Biochemist: The target is a putative pre-16S rRNA nuclease from an unclassified Candidatus Omnitrophota bacterium, possibly just one domain of it.

The target sequence is: MSRVLGIDLGEKRVGIAISDPLGIFAQGLDVLNIRGRSDLLNKLLKYFNSYEIAEVVIGNPLDKMGRDCRRSIEIKKIAELIFSHYNVKVKLWDERFSTKEAEKSLQEFGKKKFQKHVDKVSAQIILQSYLERVRDERLL

Our starting minibinder, 63 residues long, is: DEFTREDFARIYDREVRGNRELEALAPYFLREFAQVPDPASRLVQGAAFKREVERILARQAAQ

The predicted pose of the binder on its target:
Amino acid sequence: MSRVLGIDLGEKRVGIAISDPLGIFAQGLDVLNIRGRSDLLNKLLKYFNSYEIAEVVIGNPLDKMGRDCRRSIEIKKIAELIFSHYNVKVKLWDERFSTKEAEKSLQEFGKKKFQKHVDKVSAQIILQSYLERVRDERLL
Amino acid sequence: DEFTREDFARIYDREVRGNRELEALAPYFLREFAQVPDPASRLVQGAAFKREVERILARQAAQ
């Protein structure tokens, strides 16, 4: 059963989420501490070994008007590296599509000083948003 | 603010019971939900479950 891997790409910490086999629910999986692009690629290997990953979704921090910023340009380069290294489809997903409930959850965790959990939940929110939008588009 | 097993039970009795498609979804959700230890992640999954129930009901009503 193929999975979708969700990534919240921070500068030092990377949140990882995984879809269920049916692509309905996202689950937070890990928080990685990375020291650069090569380190990220190496640390992603365990997920490709543990799951059959058909697609990778990476959060894209566009501005309010939907335009690229410095960070989103860097994320596009990382997406190309993941595609080249793992031969997997990579989608950039606009982080502005999160739900009100998901935003509340993330905010509450930030207040409780569990930063590692916040990063993992953020990846879960990104992936969940993608899974729901893809399913809605299929029903049109 | 947290999605609990009581919240799930209320949705089950109200929306799921007697609906074949939702009765297939509900135990599947519970298996995924059981793997999530933290309240914020559970809240995100619970909201996703409610939206998926609504999506299925809407599709059924449109047939």

Where does it sit?

Structural biologist: Across a target loop containing Asp20 and Phe25, the adjoining strand, and helices bearing Phe109, Gln124, Glu132 and Arg135. Every structure and binding effect we discuss is computed, not measured.

Biochemist: Does the binder mutant Arg51→Ser + Glu52→Asp bind more or less avidly than the start?

Structural biologist: Far less avidly, by prediction. Both sit in helix 3. Ser51 gives up arginine's salt bridge to the target's Glu132. Asp52 still pairs with Arg135, but leaves Ile24 and lies near Glu132, a like charge. Either could be responsible.

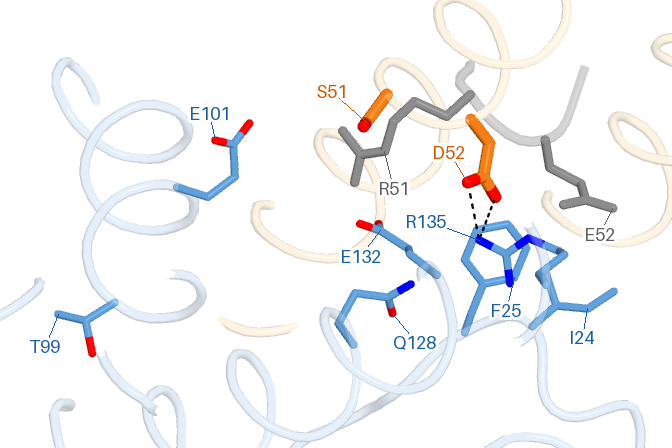
Arg51→Ser + Glu52→Asp near Ile24, Glu132 and Arg135, with old side chains gray, new ones orange and target residues blue. Dashes in these pictures mark polar contacts in a single prediction; a bond that most other predictions lack is treated as absent in the text.

Biochemist: With Leu25→Ala, is binding tightened or loosened?

Structural biologist: Loosened, in the model. This helix 2 leucine rests on the target's Phe25. Alanine seems too short to reach, and the binder's Tyr28 loses that ring too.

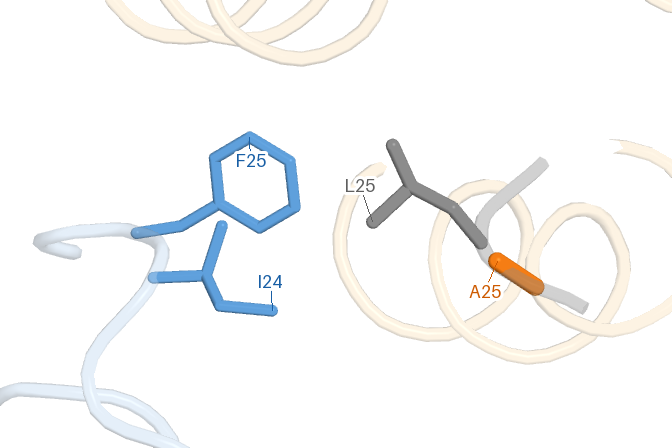
Leu25→Ala beside the target's Ile24 and Phe25.

Biochemist: What does Ala47→Leu do to affinity?

Structural biologist: Predicted affinity increases. Alanine, in helix 3, made no lasting contact, whereas leucine reaches the target's Ser105, Leu106 and Phe109, probably burying exposed hydrophobic surface. The binder's Glu2 and Asp7 also engage Lys111. This mutant becomes the best design so far.

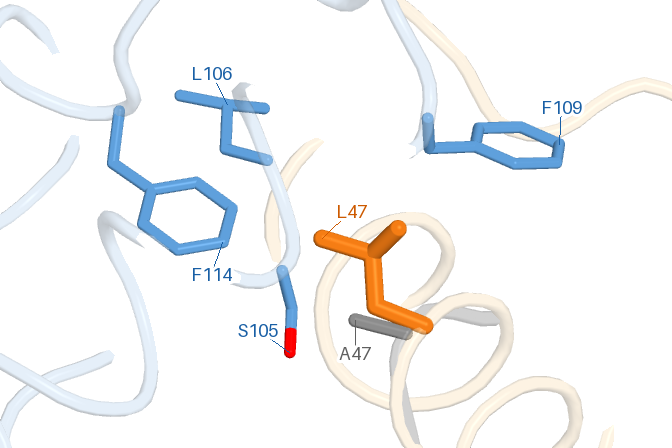
Ala47→Leu near Ser105, Leu106 and Phe109, with the old binder overlaid on the new pose.

Biochemist: Which binds more tightly, Glu52→Tyr or the best design so far?

Structural biologist: The best design so far, by a wide computed margin. Tyrosine leans against the target's Arg135 but loses the salt bridge and the Ile24 contact. That suggests packing cannot replace a negative charge here.

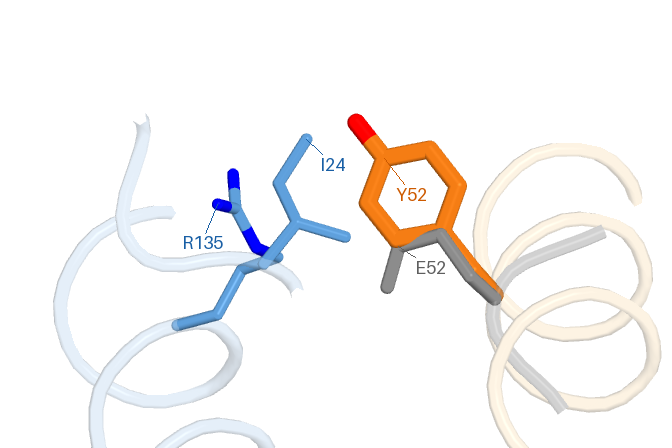
Glu52→Tyr beside Ile24 and Arg135.

Biochemist: Is Ile11→Phe + Arg59→Ile more or less avid?

Structural biologist: Much less, the prediction says. Ile59, late in helix 3, settles on the target's Leu139, which arginine only grazed. But Phe11, in helix 1, loses isoleucine's contact with Phe109, and the binder's Phe3 and Asp7 leave it too. The larger ring may fit poorly.

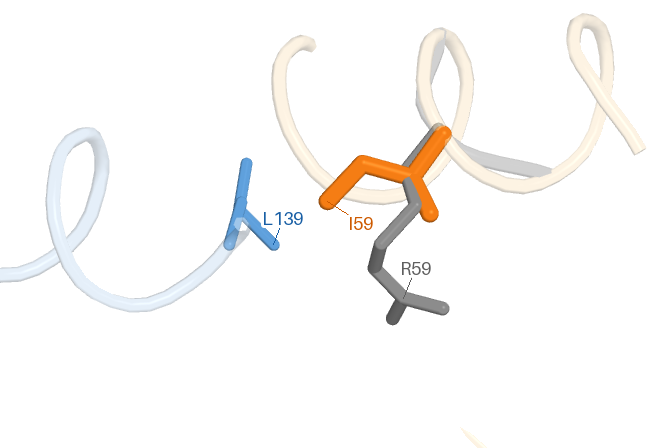
Arg59→Ile beside Leu139, with the old binder overlaid on the new pose.

Biochemist: Does Phe3→Met + Ser41→Phe tighten or loosen binding?

Structural biologist: It is predicted to loosen it. Met3, in the N-terminal loop, no longer meets the target's Phe109. Phe41, in helix 3, spreads over Gly28, Lys120 and Val121 but sacrifices serine's side-chain hydrogen bond to Gln124. Extra contact need not repay such losses.

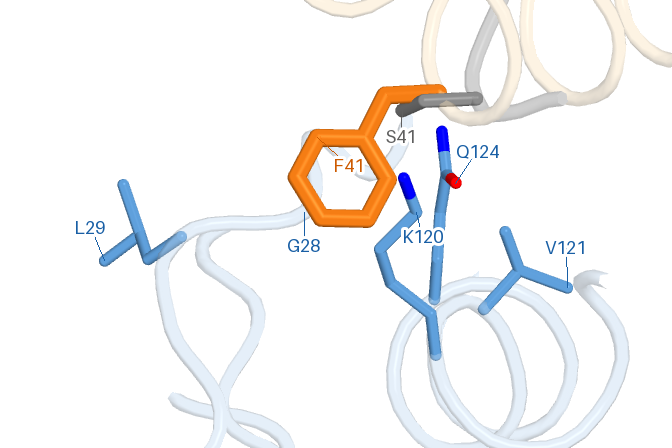
Ser41→Phe among Gly28, Lys120, Val121 and Gln124.

Biochemist: How does Phe3→Lys + Ala40→Leu affect affinity?

Structural biologist: Modelled affinity drops sharply. Leu40, early in helix 3, trades the target's His117 for Ser105, Leu106, Phe109 and Val121. Lys3 loses Phe109, and the binder's contacts with Lys111 go. Losing the aromatic ring may matter, though Leu40 could share the blame.

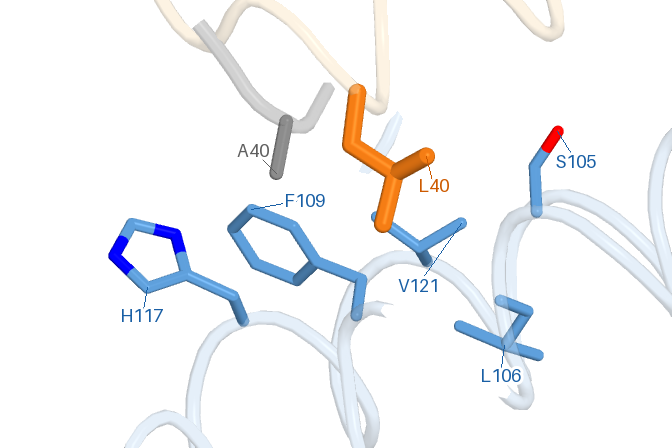
Ala40→Leu near Leu106, Phe109, His117 and Val121.

Biochemist: Compare Ala48→Arg + Arg59→Val with the best design so far.

Structural biologist: The mutant is predicted to be far weaker, with no reliable binding position. Ala48, in helix 3, sat against the target's Phe25 and Gln128, while Arg59 hardly reached Leu139. Crowding at 48 is my guess, but there are no new contacts to judge by.

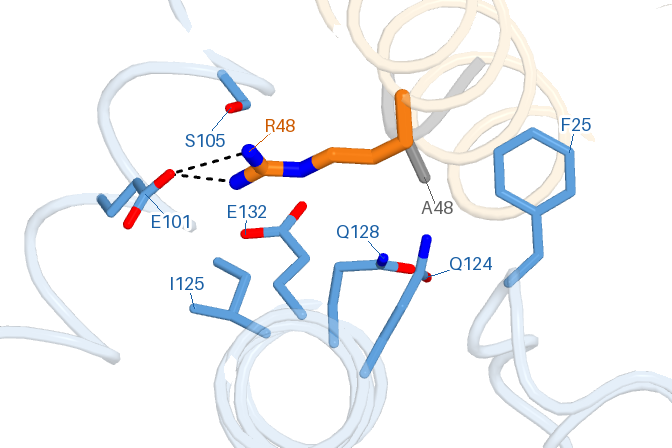
Ala48→Arg with Phe25, Gln128 and Glu132.

Biochemist: Does Leu25→Gln + Leu47→Ile bind more or less avidly?

Structural biologist: Far less, as computed. Polar Gln25 loses the target's Phe25, as alanine did. Ile47 keeps Ser105 but misses Leu106 and Phe109, perhaps because branching near the backbone shortens its reach.

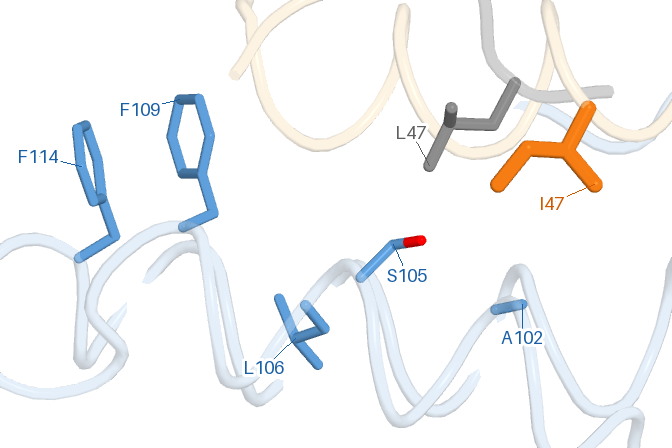
Leu47→Ile near Ser105, Leu106 and Phe109.

Biochemist: With Gln45→Glu + Glu52→Arg, tighter or looser?

Structural biologist: Looser, by the look of the model. Glu45, in helix 3, stays on the target's Phe25, now placing a charge against the ring. Arg52 keeps Ile24 and switches its salt bridge from Arg135 to Asp136. The new pairing may be a poorer substitute, or Glu45 may be costly.

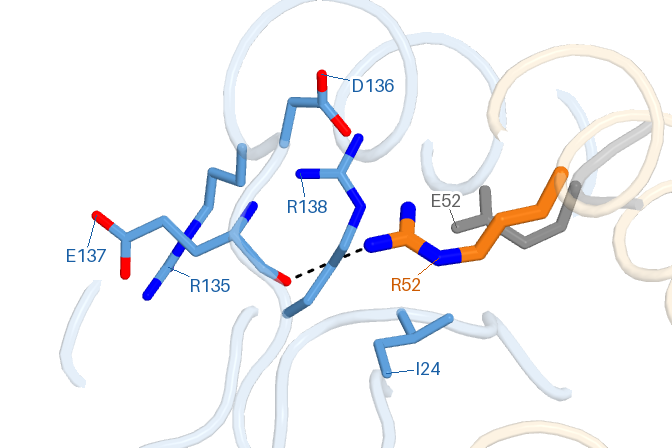
Glu52→Arg near Ile24, Arg135 and Asp136.

Biochemist: Evaluate Phe49→Arg + Arg51→Tyr.

Structural biologist: Predicted affinity falls steeply, and the binder cannot be placed with confidence. In helix 3, Phe49 lay against the target's Phe25, and Arg51 bonded to Ser105 and Glu132. Removing an aromatic contact and a charge pair together is plausibly too much.

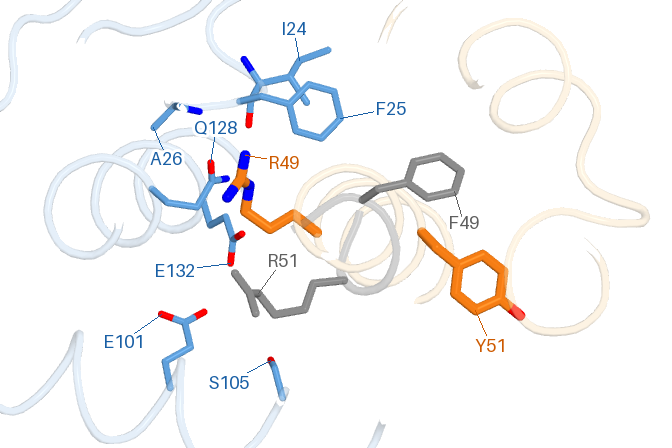
Phe49→Arg + Arg51→Tyr near Phe25, Ser105 and Glu132, with the mutant overlaid on the earlier design's pose.

Biochemist: Which is tighter, Glu32→Lys or the best design so far?

Structural biologist: Neither; they look about equivalent in the prediction. Glu32, in helix 2, sits by the target's Asp20. Lysine removes that repulsion but only brushes Asp20, forming no salt bridge, while contacts shift elsewhere. Glu32 stays.

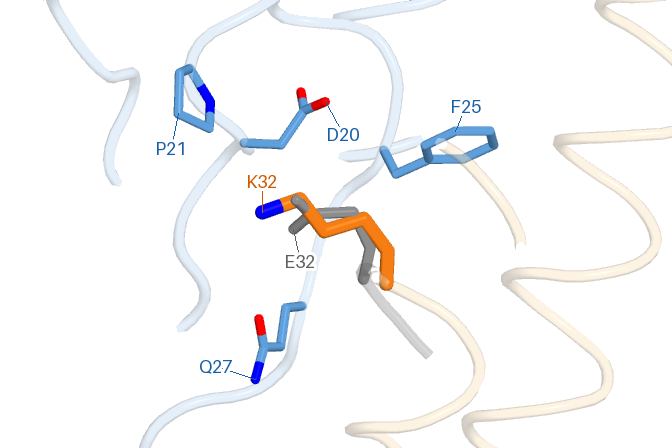
Glu32→Lys near Asp20, Pro21 and Phe25.

Biochemist: Is Arg51→Phe more or less avid?

Structural biologist: Far less, according to the model. The ring touches the target's Ser105 but can supply neither arginine's hydrogen bond to it nor the salt bridge to Glu132. As a single mutation, this points directly to arginine's polar end.

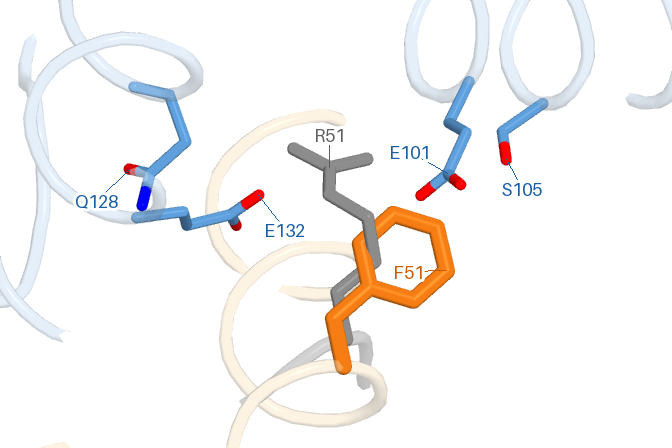
Arg51→Phe near Ser105 and Glu132.

Biochemist: Does Ala40→Arg + Gln45→Met tighten or loosen binding?

Structural biologist: It tightens predicted binding. Where alanine touched the target's His117, Arg40 lies along Phe114 and Val121 and pairs with Asp119, using both its hydrocarbon stem and its charge. Met45 keeps Phe25 and adds Gln27. Neither mutation can take sole credit, and both join Leu47 in the best design so far.

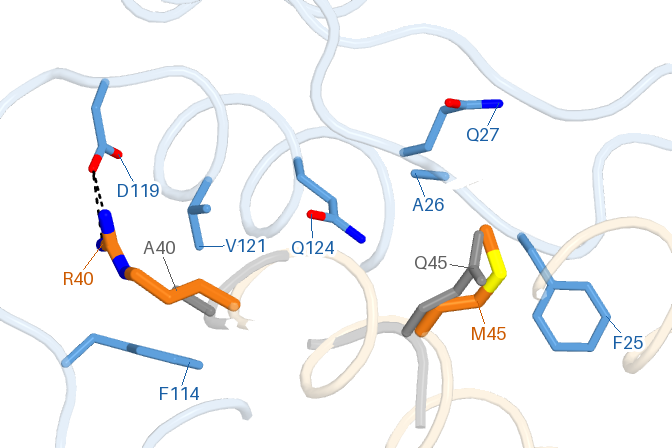
Ala40→Arg + Gln45→Met with Phe25, Gln27, Phe114, Asp119 and Val121.

Biochemist: What is the effect of Leu43→Phe + Ala48→Lys?

Structural biologist: A large decrease in computed affinity. In helix 3, Leu43 nestled against the target's Leu106, Lys111 and Phe114; phenylalanine moves to Glu108 and Phe109. Lys48 gains a salt bridge to Glu132 but approaches the positive Arg135. Both sites may be too cramped for larger residues.

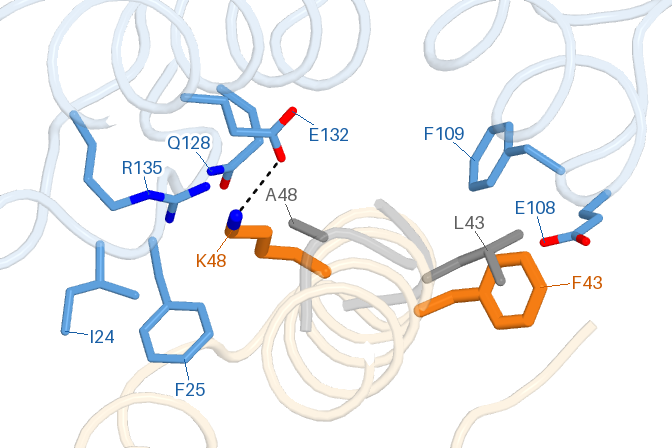
Leu43→Phe + Ala48→Lys near Phe25, Glu108, Phe109, Glu132 and Arg135.

Biochemist: Compare Ser41→Arg + Val44→Phe with the best design so far.

Structural biologist: They are predicted to bind about equally. Arg41 swaps serine's side-chain bond to the target's Gln124 for one to Lys120's backbone. Phe44, in helix 3, leaves Gln124 and adds Ala102, Leu106 and Val121. However, the binder's Arg40 loses Phe114 and Asp119, so gains and losses may cancel. Neither mutation is kept.

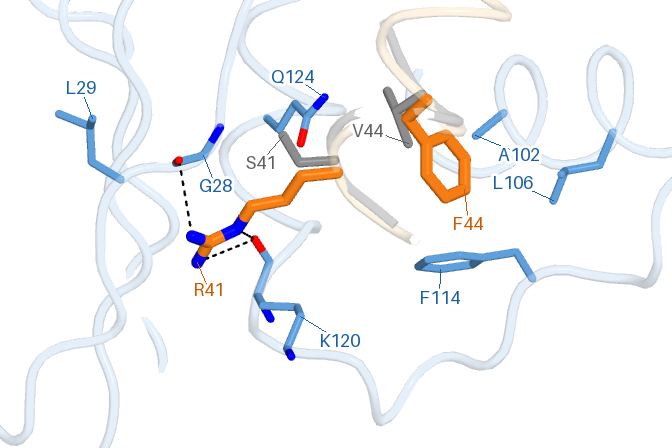
Ser41→Arg + Val44→Phe among Gly28, Leu106, Phe114, Lys120 and Gln124.

Biochemist: Does Glu32→Ile + Arg51→Ala bind more or less avidly?

Structural biologist: Less avidly, by prediction. Ile32 touches the target's Asp20 without repulsion, but Ala51 forfeits the bonds to Ser105 and Glu132. Given the other replacements of Arg51, that loss is the likelier cause.

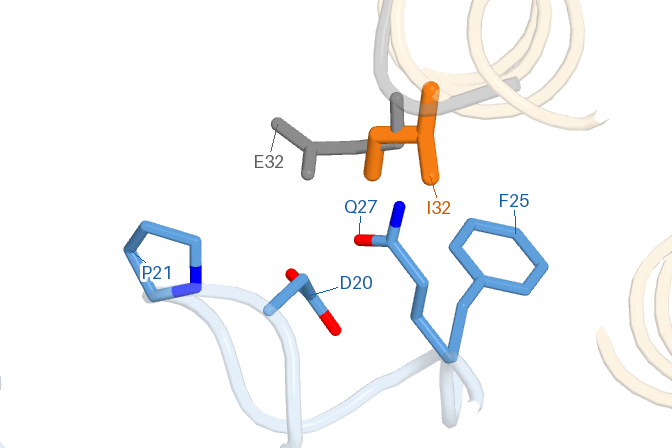
Glu32→Ile near Asp20, Pro21 and Phe25.

Biochemist: Which design comes out best overall?

Structural biologist: The one carrying Ala40→Arg + Gln45→Met + Ala47→Leu. It has a confidently modelled interface and is predicted to bind far better than the start.

Its sequence is: DEFTREDFARIYDREVRGNRELEALAPYFLREFAQVPDPRSRLVMGLAFKREVERILARQAAQ

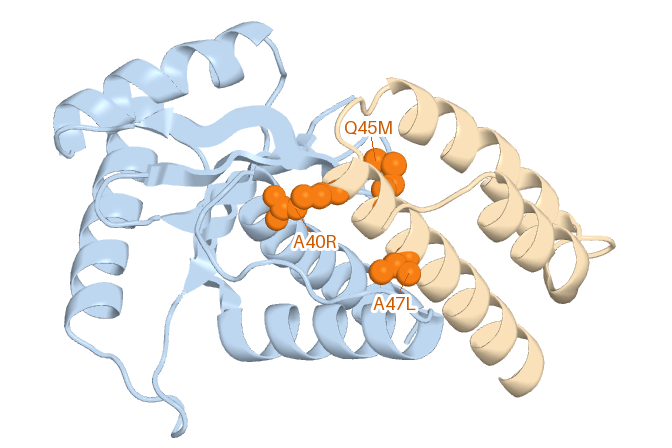
The final complex, with the target pale blue, the binder pale orange and side chains that differ from the start as orange spheres.

Biochemist: So what does this target want from a binder?

Structural biologist: The predictions favor hydrophobic cover for two patches, mostly from helix 3. The target's Phe25 takes the binder's Leu25, Tyr28, Phe29, Met45 and Phe49. The patch around Leu106, Phe109 and Phe114 takes Leu43 and Leu47, helped by Phe3 and Ile11.

Around these, they favor matched charges: binder Arg51 with Glu132, Glu52 with Arg135 and, less certainly, Arg40 with Asp119. Ser41 supplies hydrogen bonds to Gly28 and Gln124. Position 32 seems tolerant, and 41 and 44 can grow together without net gain.

They argue against aromatic replacements at 51 or 52 and against small or polar residues at 25. On evidence from paired mutations only, they also disfavor long basic side chains in place of Ala48 and giving up Phe3.